The chemical problem at this site was to cover a long, partly greasy helical surface while satisfying the charged and polar groups scattered along it. The target was a Fis family transcriptional regulator from Burkholderia, and the binder a 77-residue miniprotein.

Target sequence: MKRRQLSKAQLLPLPADYQRRMQLRHHLALASLRAAQASPEQLALLLSTIQIAYLLRAPAAGTAREADEALFQRAEQTLERCYARLSEGVPVLLLEHERGDLERIVTDYDARLAALPAHRYADAQAQLHHHVFTGRSPIPARRPLAA

Starting binder: DEEEEEILESFRALFYIIQLLVWFKNFLDFLSSTSSSEEESEEVREEKKKLGEEIGRVARRRIRRIAKRAVDRILSA

Backbone model:
């Protein structure tokens, strides 16, 4: 099984047109969510986006790593709550910090796409597919402890 | 309660299904972009369009049905 044979195209950055289309999809989804009009597919796009951003995050050292994990955990919980409210026919309203979490992740992710080799993107997409197919988020769950 | 938990699990399962469909649509877009933008096959373009339309129909229809079932259970209890 040949898994490491990379083409020269896979070593290049993502195509500019593709990056632009994805960035547009991300920002349209965020704008729709701010207007309480996000569709289920837009929430799912954002969920995939934060999960891919988590998989592509640079390994951080020290306390920056814990803060980054908490950010992604909150963002995922926010999107799951938004989906649940949408499914109940209730308006999807975001708190200011929830909106800020999502916007921070998406902005950072879009910037990372500009410098990301295509094979790294493809590997992260394959990892996400595996996680979603098995029903598990790549973002570790944080359990609250009783004091 | 147990009934509420089942409904939440159904919503979560549907969310992941929608996520997979959206993922697949976007991954097809990625593949066509890296192989050659000038030679994107009509088959790939048509499949992306079909998936986008299907995602929209499935998501809206199923969410409305799940919400209706939940309301119907409350009203009939």
């Amino acid at each position: 099984m040949k898994r490491r044979q990379l083409s020269k195209a896979q070593l290049l950055p993502l195509p500019a047109d593709y990056q632009r289309r994805m960035q547009l999809r991300h920002h349209l989804a965020l704008a729709s969510l701010r207007a309480a009009q996000a569709s289920p597919e837009q929430l799912a796009l954002l969920l995939s986006t934060i999960q891919i951003a988590y998989l592509l995050r640079a390994p951080a050292a020290g306390t920056a790593r814990e803060a980054d994990e908490a950010l992604f955990q909150r963002a995922e919980q926010t999107l799951e709550r938004c989906y649940a409210r949408l499914s109940e026919g209730v308006p999807v309203l975001l708190l200011e910090h929830e909106r800020g979490d999502l916007e921070r992740i998406v902005t950072d992710y879009d910037a990372r796409l500009a410098a990301l080799p295509a094979h790294r993107y493809a590997d992260a997409q394959a990892q996400l597919h595996h996680h979603v197919f098995t029903g598990r988020s790549p973002i570790p769950a944080r359990r609250p402890l009783a004091a | 309660d147990e009934e509420e938990e089942e409904i939440l699990e159904s919503f979560r399962a549907l969310f992941y299904i929608i996520q997979l469909l959206v993922w697949f649509k976007n991954f097809l877009d990625f593949l066509s972009s890296t192989s050659s933008s000038e030679e994107e096959s009509e088959e790939v373009r048509e499949e992306k369009k079909k998936l986008g339309e299907e995602i929209g129909r499935v998501a809206r229809r199923r969410i409305r049905r799940i919400a209706k079932r939940a309301v119907d259970r409350i009203l009939s209890a």

The binder's first helix made the starting contacts. Its Phe15 lay against target Leu43, Leu47 and Tyr83, its Gln19 hydrogen-bonded to target Ser48 and Gln51, and its Trp23 met target Gln125, Leu128 and His129. All structures and outcomes here were predictions, with no measured affinities behind them. Each mutant was compared with the parent sequence, meaning the best design up to that point.

## Mutant 1: L14K

L14K left predicted affinity essentially unchanged. Binder Leu14, in the first helix, only grazed target Tyr83, whereas lysine rested against the ring. The fuller contact brought no clear benefit, and leucine stayed.

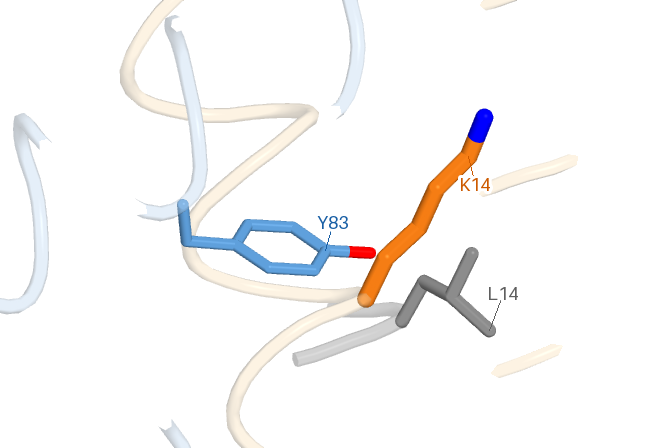
L14K beside target Tyr83, with the old side chain gray, the new one orange and target residues blue. These views use one predicted model apiece and draw its polar contacts as dashes; the discussion ignores those that don't recur across predictions.

## Mutant 2: N26D

With N26D, predicted affinity rose. Asn26, on the binder's first helix, had touched target Met22 and hydrogen-bonded to Arg25. Aspartate formed a salt bridge with that arginine and a hydrogen bond to target Tyr18, which probably outweighed binder Asp29 losing its own bridge to Arg25. Binder Trp23 also gained contact with target Val132, and binder Ile55 with target Phe133. This became the parent sequence.

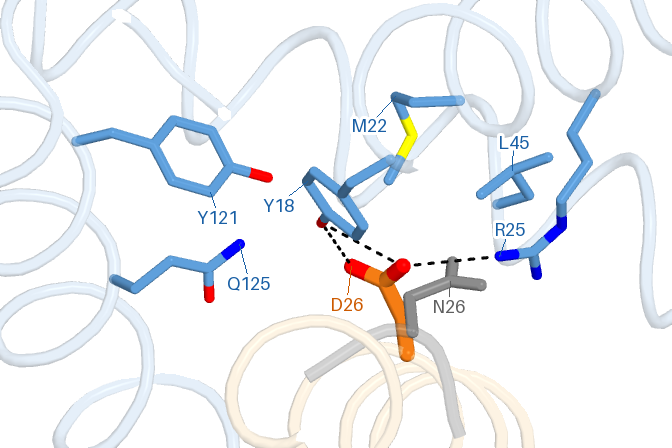
N26D among target Tyr18, Met22 and Arg25.

## Mutant 3: F11H

F11H produced a large predicted loss and was discarded. Early in the first helix, binder Phe11 had spread across target Tyr83, Ala84, Ser87 and Glu88. Histidine kept only the Ala84 contact and a hydrogen bond to Glu88, and binder Ile18, Val22 and Trp23 each lost some packing. The smaller, more polar ring apparently covered this patch poorly.

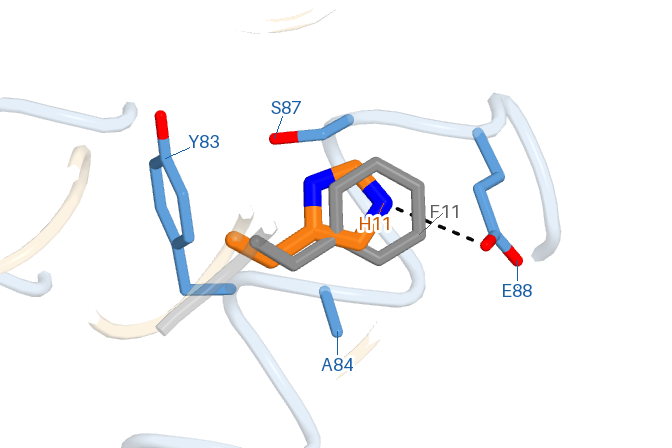
F11H against target Tyr83, Ala84, Ser87 and Glu88.

## Mutant 4: F30L

The F30L mutant scored far below the parent sequence. Toward the other end of that helix, binder Phe30 had sat among target Leu14, Tyr18, Tyr121 and Ala122, but leucine reached only the tyrosines. Hydrophobicity alone seemed insufficient without the reach and flat face of a ring, so Phe30 stayed.

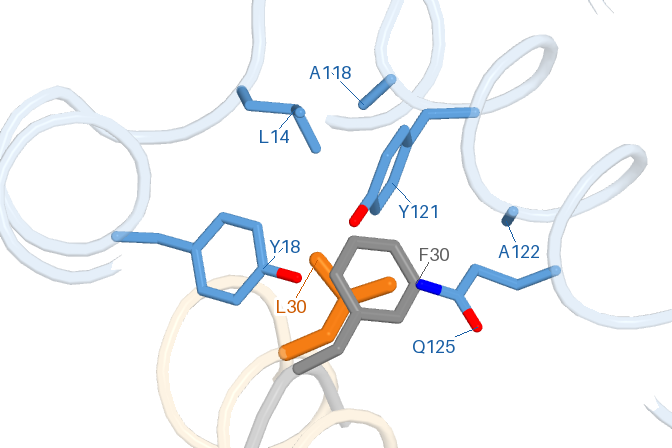
F30L among target Leu14, Tyr18, Tyr121 and Ala122.

## Mutant 5: I55V

I55V gave a predicted gain and was carried forward. Both side chains touched target Phe133 from the binder's second helix, so the local contacts did not explain the benefit of removing one carbon. Elsewhere, binder Asp29 recovered its salt bridge to target Arg25, perhaps through a small shift in how the binder sat.

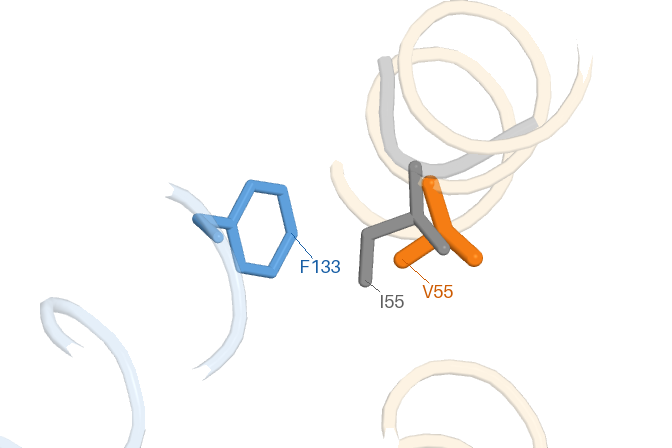
I55V next to target Phe133.

## Mutant 6: F27V

Predicted affinity fell sharply with F27V. Phe27, in the binder's first helix, had leaned on target Gln125, and the mutant could not be placed reliably on the target. Valine is smaller and less suited to a helix, so either the interface or the binder's own fold may have suffered. The mutation was dropped.

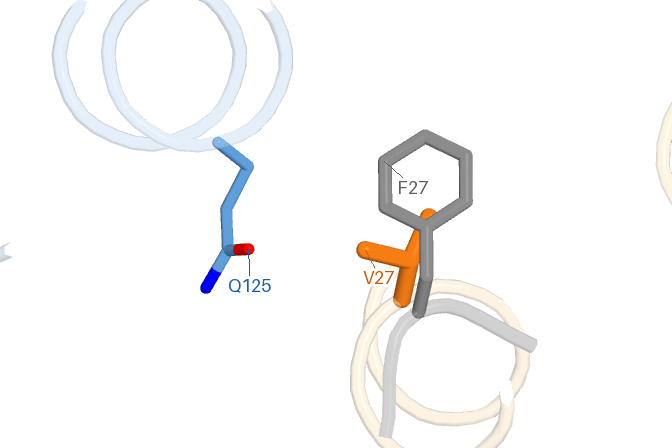
F27V near target Gln125.

## Mutant 7: F11Y

F11Y scored about level with the parent sequence and was not adopted. Tyrosine preserved the contacts with target Tyr83, Ala84, Ser87 and Glu88. Set beside the histidine result, this suggested that a full six-membered ring mattered here, while an added hydroxyl was merely tolerated.

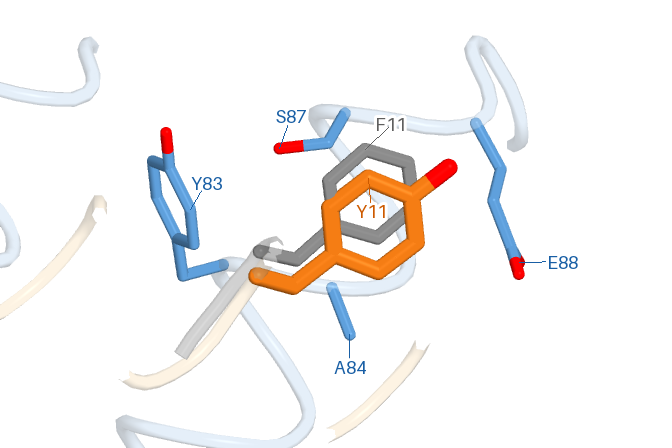
F11Y against target Tyr83, Ala84, Ser87 and Glu88.

## Mutant 8: R12Y/F27N

Predicted binding was much weaker for R12Y/F27N, and neither mutation was kept. These first-helix changes removed the arginine that paired with target Glu80 and the ring that lay against target Gln125. No dependable bound structure emerged. Losing binder Phe27 had already been costly, but the share owed to each mutation remained unknown.

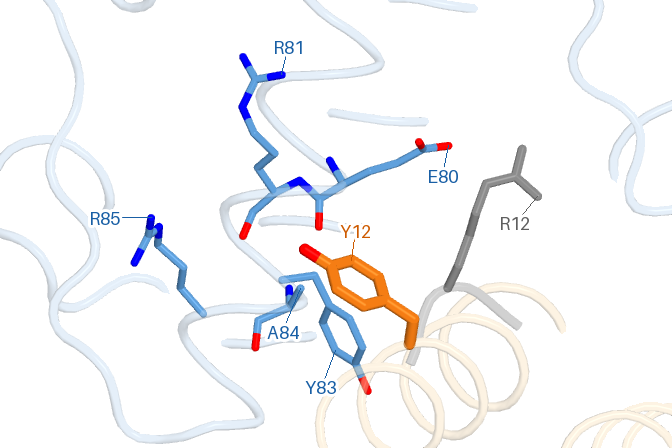
R12Y near target Glu80, Arg81 and Ala84, with the mutant laid onto the earlier design's pose.

## Mutant 9: D29Y

D29Y made no appreciable difference to predicted binding. Binder Asp29 had touched target Tyr18 and formed salt bridges with Arg21 and Arg25. Tyrosine lay against Tyr18 and Arg21 instead, while binder Ser33 lost its hydrogen bond to Arg21. Ring packing may have roughly repaid the lost polar interactions. The parent sequence retained aspartate.

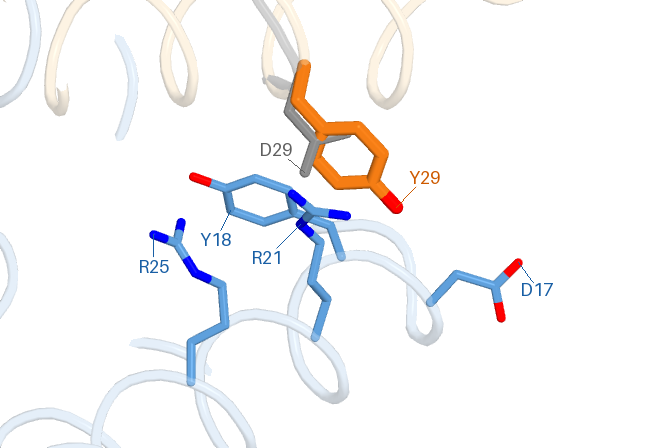
D29Y facing target Tyr18, Arg21 and Arg25.

## Mutant 10: L20I

L20I lowered predicted affinity and was set aside. Either isomer reached target Val132 and Phe133 from the first helix, but with isoleucine, binder Trp23 lost Val132 and binder Leu51 lost Phe133. Branching closer to the backbone probably disturbed the fit of these neighbours.

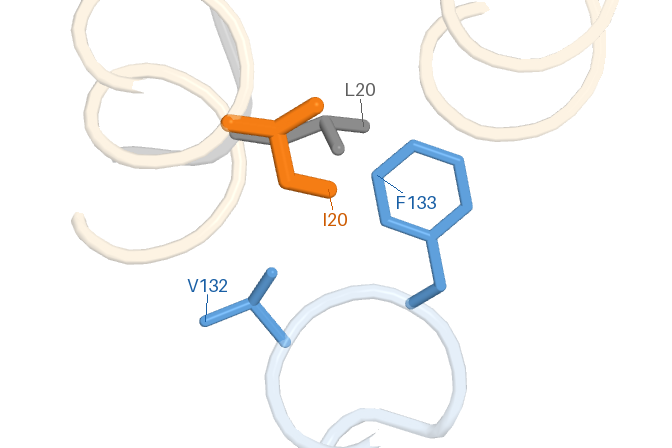
L20I against target Val132 and Phe133.

## Mutant 11: D26N

The reversion D26N scored far below the parent sequence, so Asp26 stayed. Asparagine still touched target Met22, but the hydrogen bond to target Tyr18 disappeared and the salt bridge with Arg25 became a hydrogen bond. Since the two side chains are almost the same size, charge was the likely advantage of aspartate over asparagine.

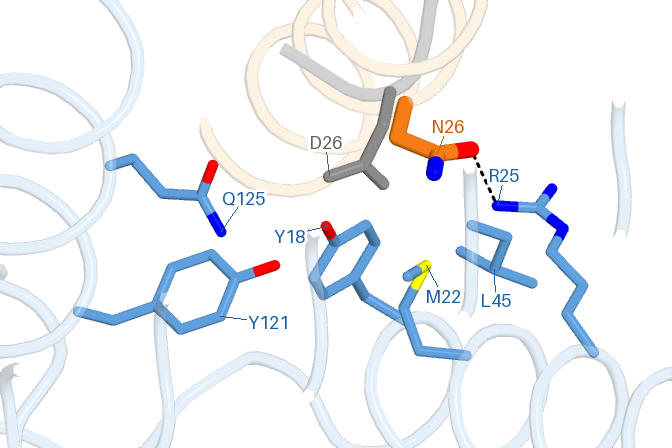
D26N among target Tyr18, Met22 and Arg25.

## Mutant 12: L51F

A large predicted loss followed L51F. Leu51, on the binder's second helix, had nestled against target Phe133, whereas phenylalanine gave up that contact and only brushed target His129. The bulkier, more rigid group presumably could not occupy the same space, and leucine was retained.

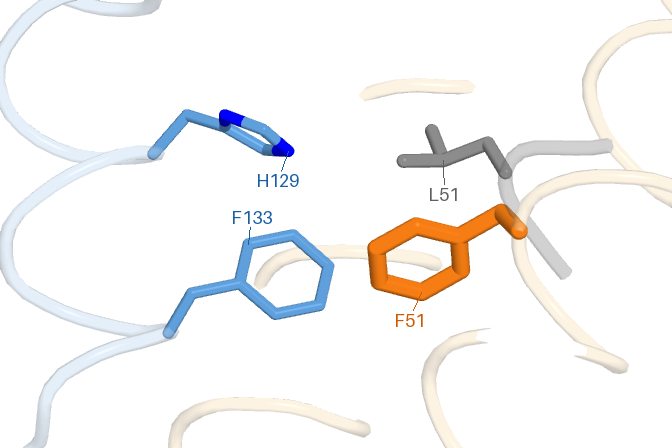
L51F near target His129 and Phe133.

## Mutant 13: L20K

With L20K, predicted binding was far weaker. Lysine still reached target Val132 and Phe133, but binder Trp23 lost contact with the former and binder Glu54 with the latter. Bringing a charge into this hydrophobic cluster probably carried a desolvation cost. The parent sequence was unchanged.

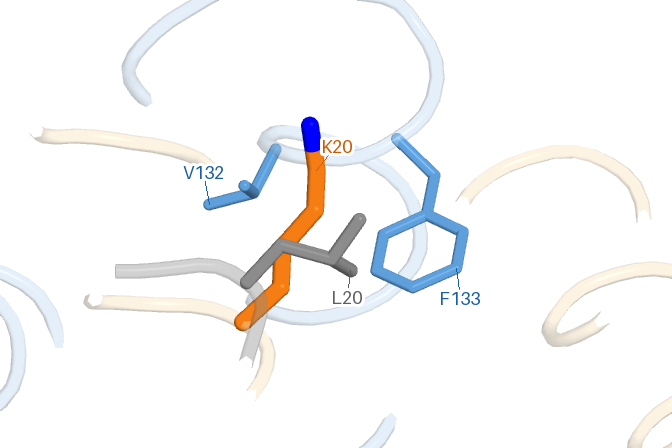
L20K against target Val132 and Phe133.

## Mutant 14: S10I/L14K

Predicted affinity fell for S10I/L14K, and both mutations were dropped. Binder position 10, in the first helix, made no consistent target contact with either side chain, and position 14 lay against target Tyr83 before and after. These contacts did not explain the loss. L14K alone had been neutral, which cast suspicion on S10I, although that test used an earlier parent sequence.

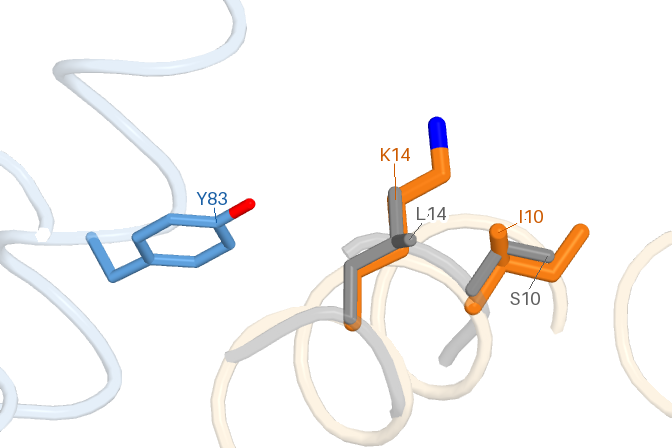
S10I/L14K shown with target Tyr83.

## Mutant 15: L20S

L20S caused a steep fall in predicted affinity and was rejected. Serine kept contact with target Phe133 but no longer reached Val132, and binder Trp23 lost its packing with both. All three replacements of binder Leu20 had separated Trp23 from Val132, suggesting that leucine helped seat the tryptophan.

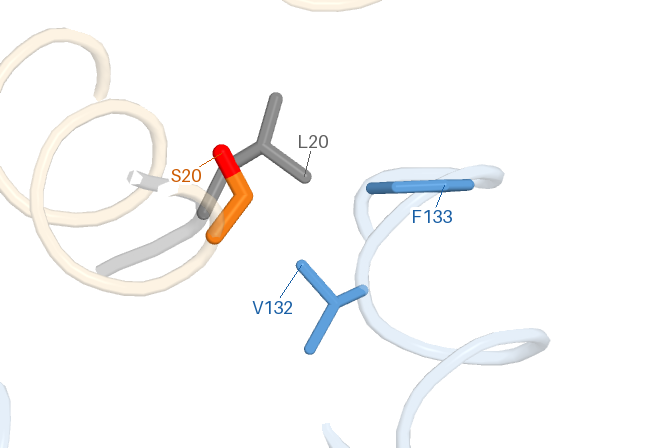
L20S beside target Val132 and Phe133.

## Mutant 16: D26Y/V58N

D26Y/V58N scored above the parent sequence and replaced it. Binder Tyr26 gave up the salt bridge to target Arg25 and the hydrogen bond to Tyr18, instead lying against target Arg25 and Leu45 and hydrogen-bonding to Glu41. On the second helix, binder Asn58 kept valine's contact with target Phe133 and added a hydrogen bond to its backbone, which a valine side chain cannot do.

Elsewhere, binder Lys25 gained a salt bridge to target Glu41, and binder Tyr16 a hydrogen bond to target Glu76. Neither mutation was tested alone, so the gain belonged to the pair. A negative charge at position 26 was evidently dispensable in this combination.

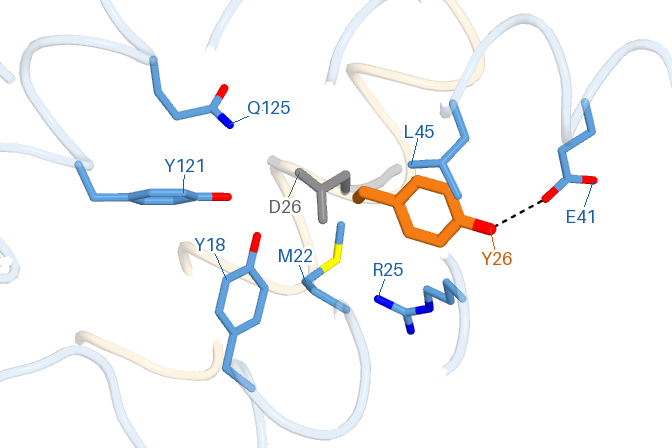
D26Y among target Arg25, Glu41 and Leu45.

## Mutant 17: V55I

The reversion V55I weakened predicted binding, and valine stayed. Isoleucine still touched target Phe133, but binder Trp23 and Leu51 both lost contact with that ring. The extra carbon may have crowded the cluster, consistent with the earlier gain from I55V.

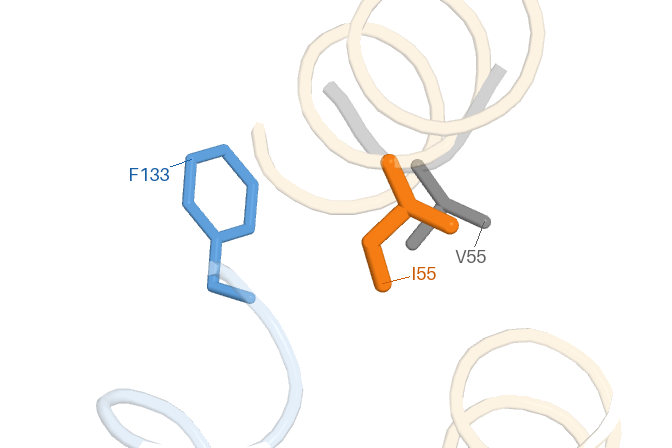
V55I next to target Phe133.

## The resulting design

The best design was mutant 16, which differed from the start by N26Y/I55V/V58N. Its predicted binding was far stronger than that of the starting binder, and its interface was modelled with confidence.

Final binder: DEEEEEILESFRALFYIIQLLVWFKYFLDFLSSTSSSEEESEEVREEKKKLGEEVGRNARRRIRRIAKRAVDRILSA

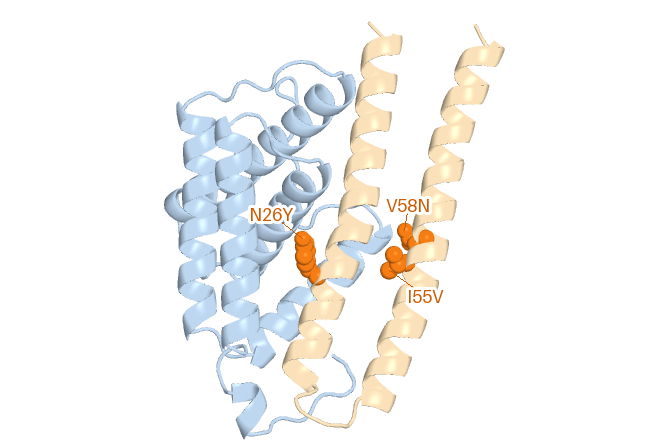
The whole final complex, with the target pale blue, the binder pale orange and the side chains of N26Y/I55V/V58N as orange spheres.

## What the target wanted

The predictions favored a long helix with large aromatic side chains: phenylalanine or tyrosine at binder position 11 beside target Tyr83, and phenylalanine at positions 27 and 30, by target Gln125 and Tyr121 respectively. Binder Phe15, Gln19 and Trp23 occupied the middle of the interface, although no mutation tested them.

Around target Val132 and Phe133, exact shape appeared to matter, with leucine preferred at binder positions 20 and 51 and valine at 55. Near target Arg25, binder position 26 did better as aspartate than asparagine, and better again as tyrosine when paired with Asn58, which bonded to the target backbone. Binder position 29 accepted either aspartate or tyrosine.

The predictions argued against shrinking the aromatics at positions 11, 27 and 30, putting a charged, small polar or beta-branched residue at 20, and adding bulk at 51 or 55.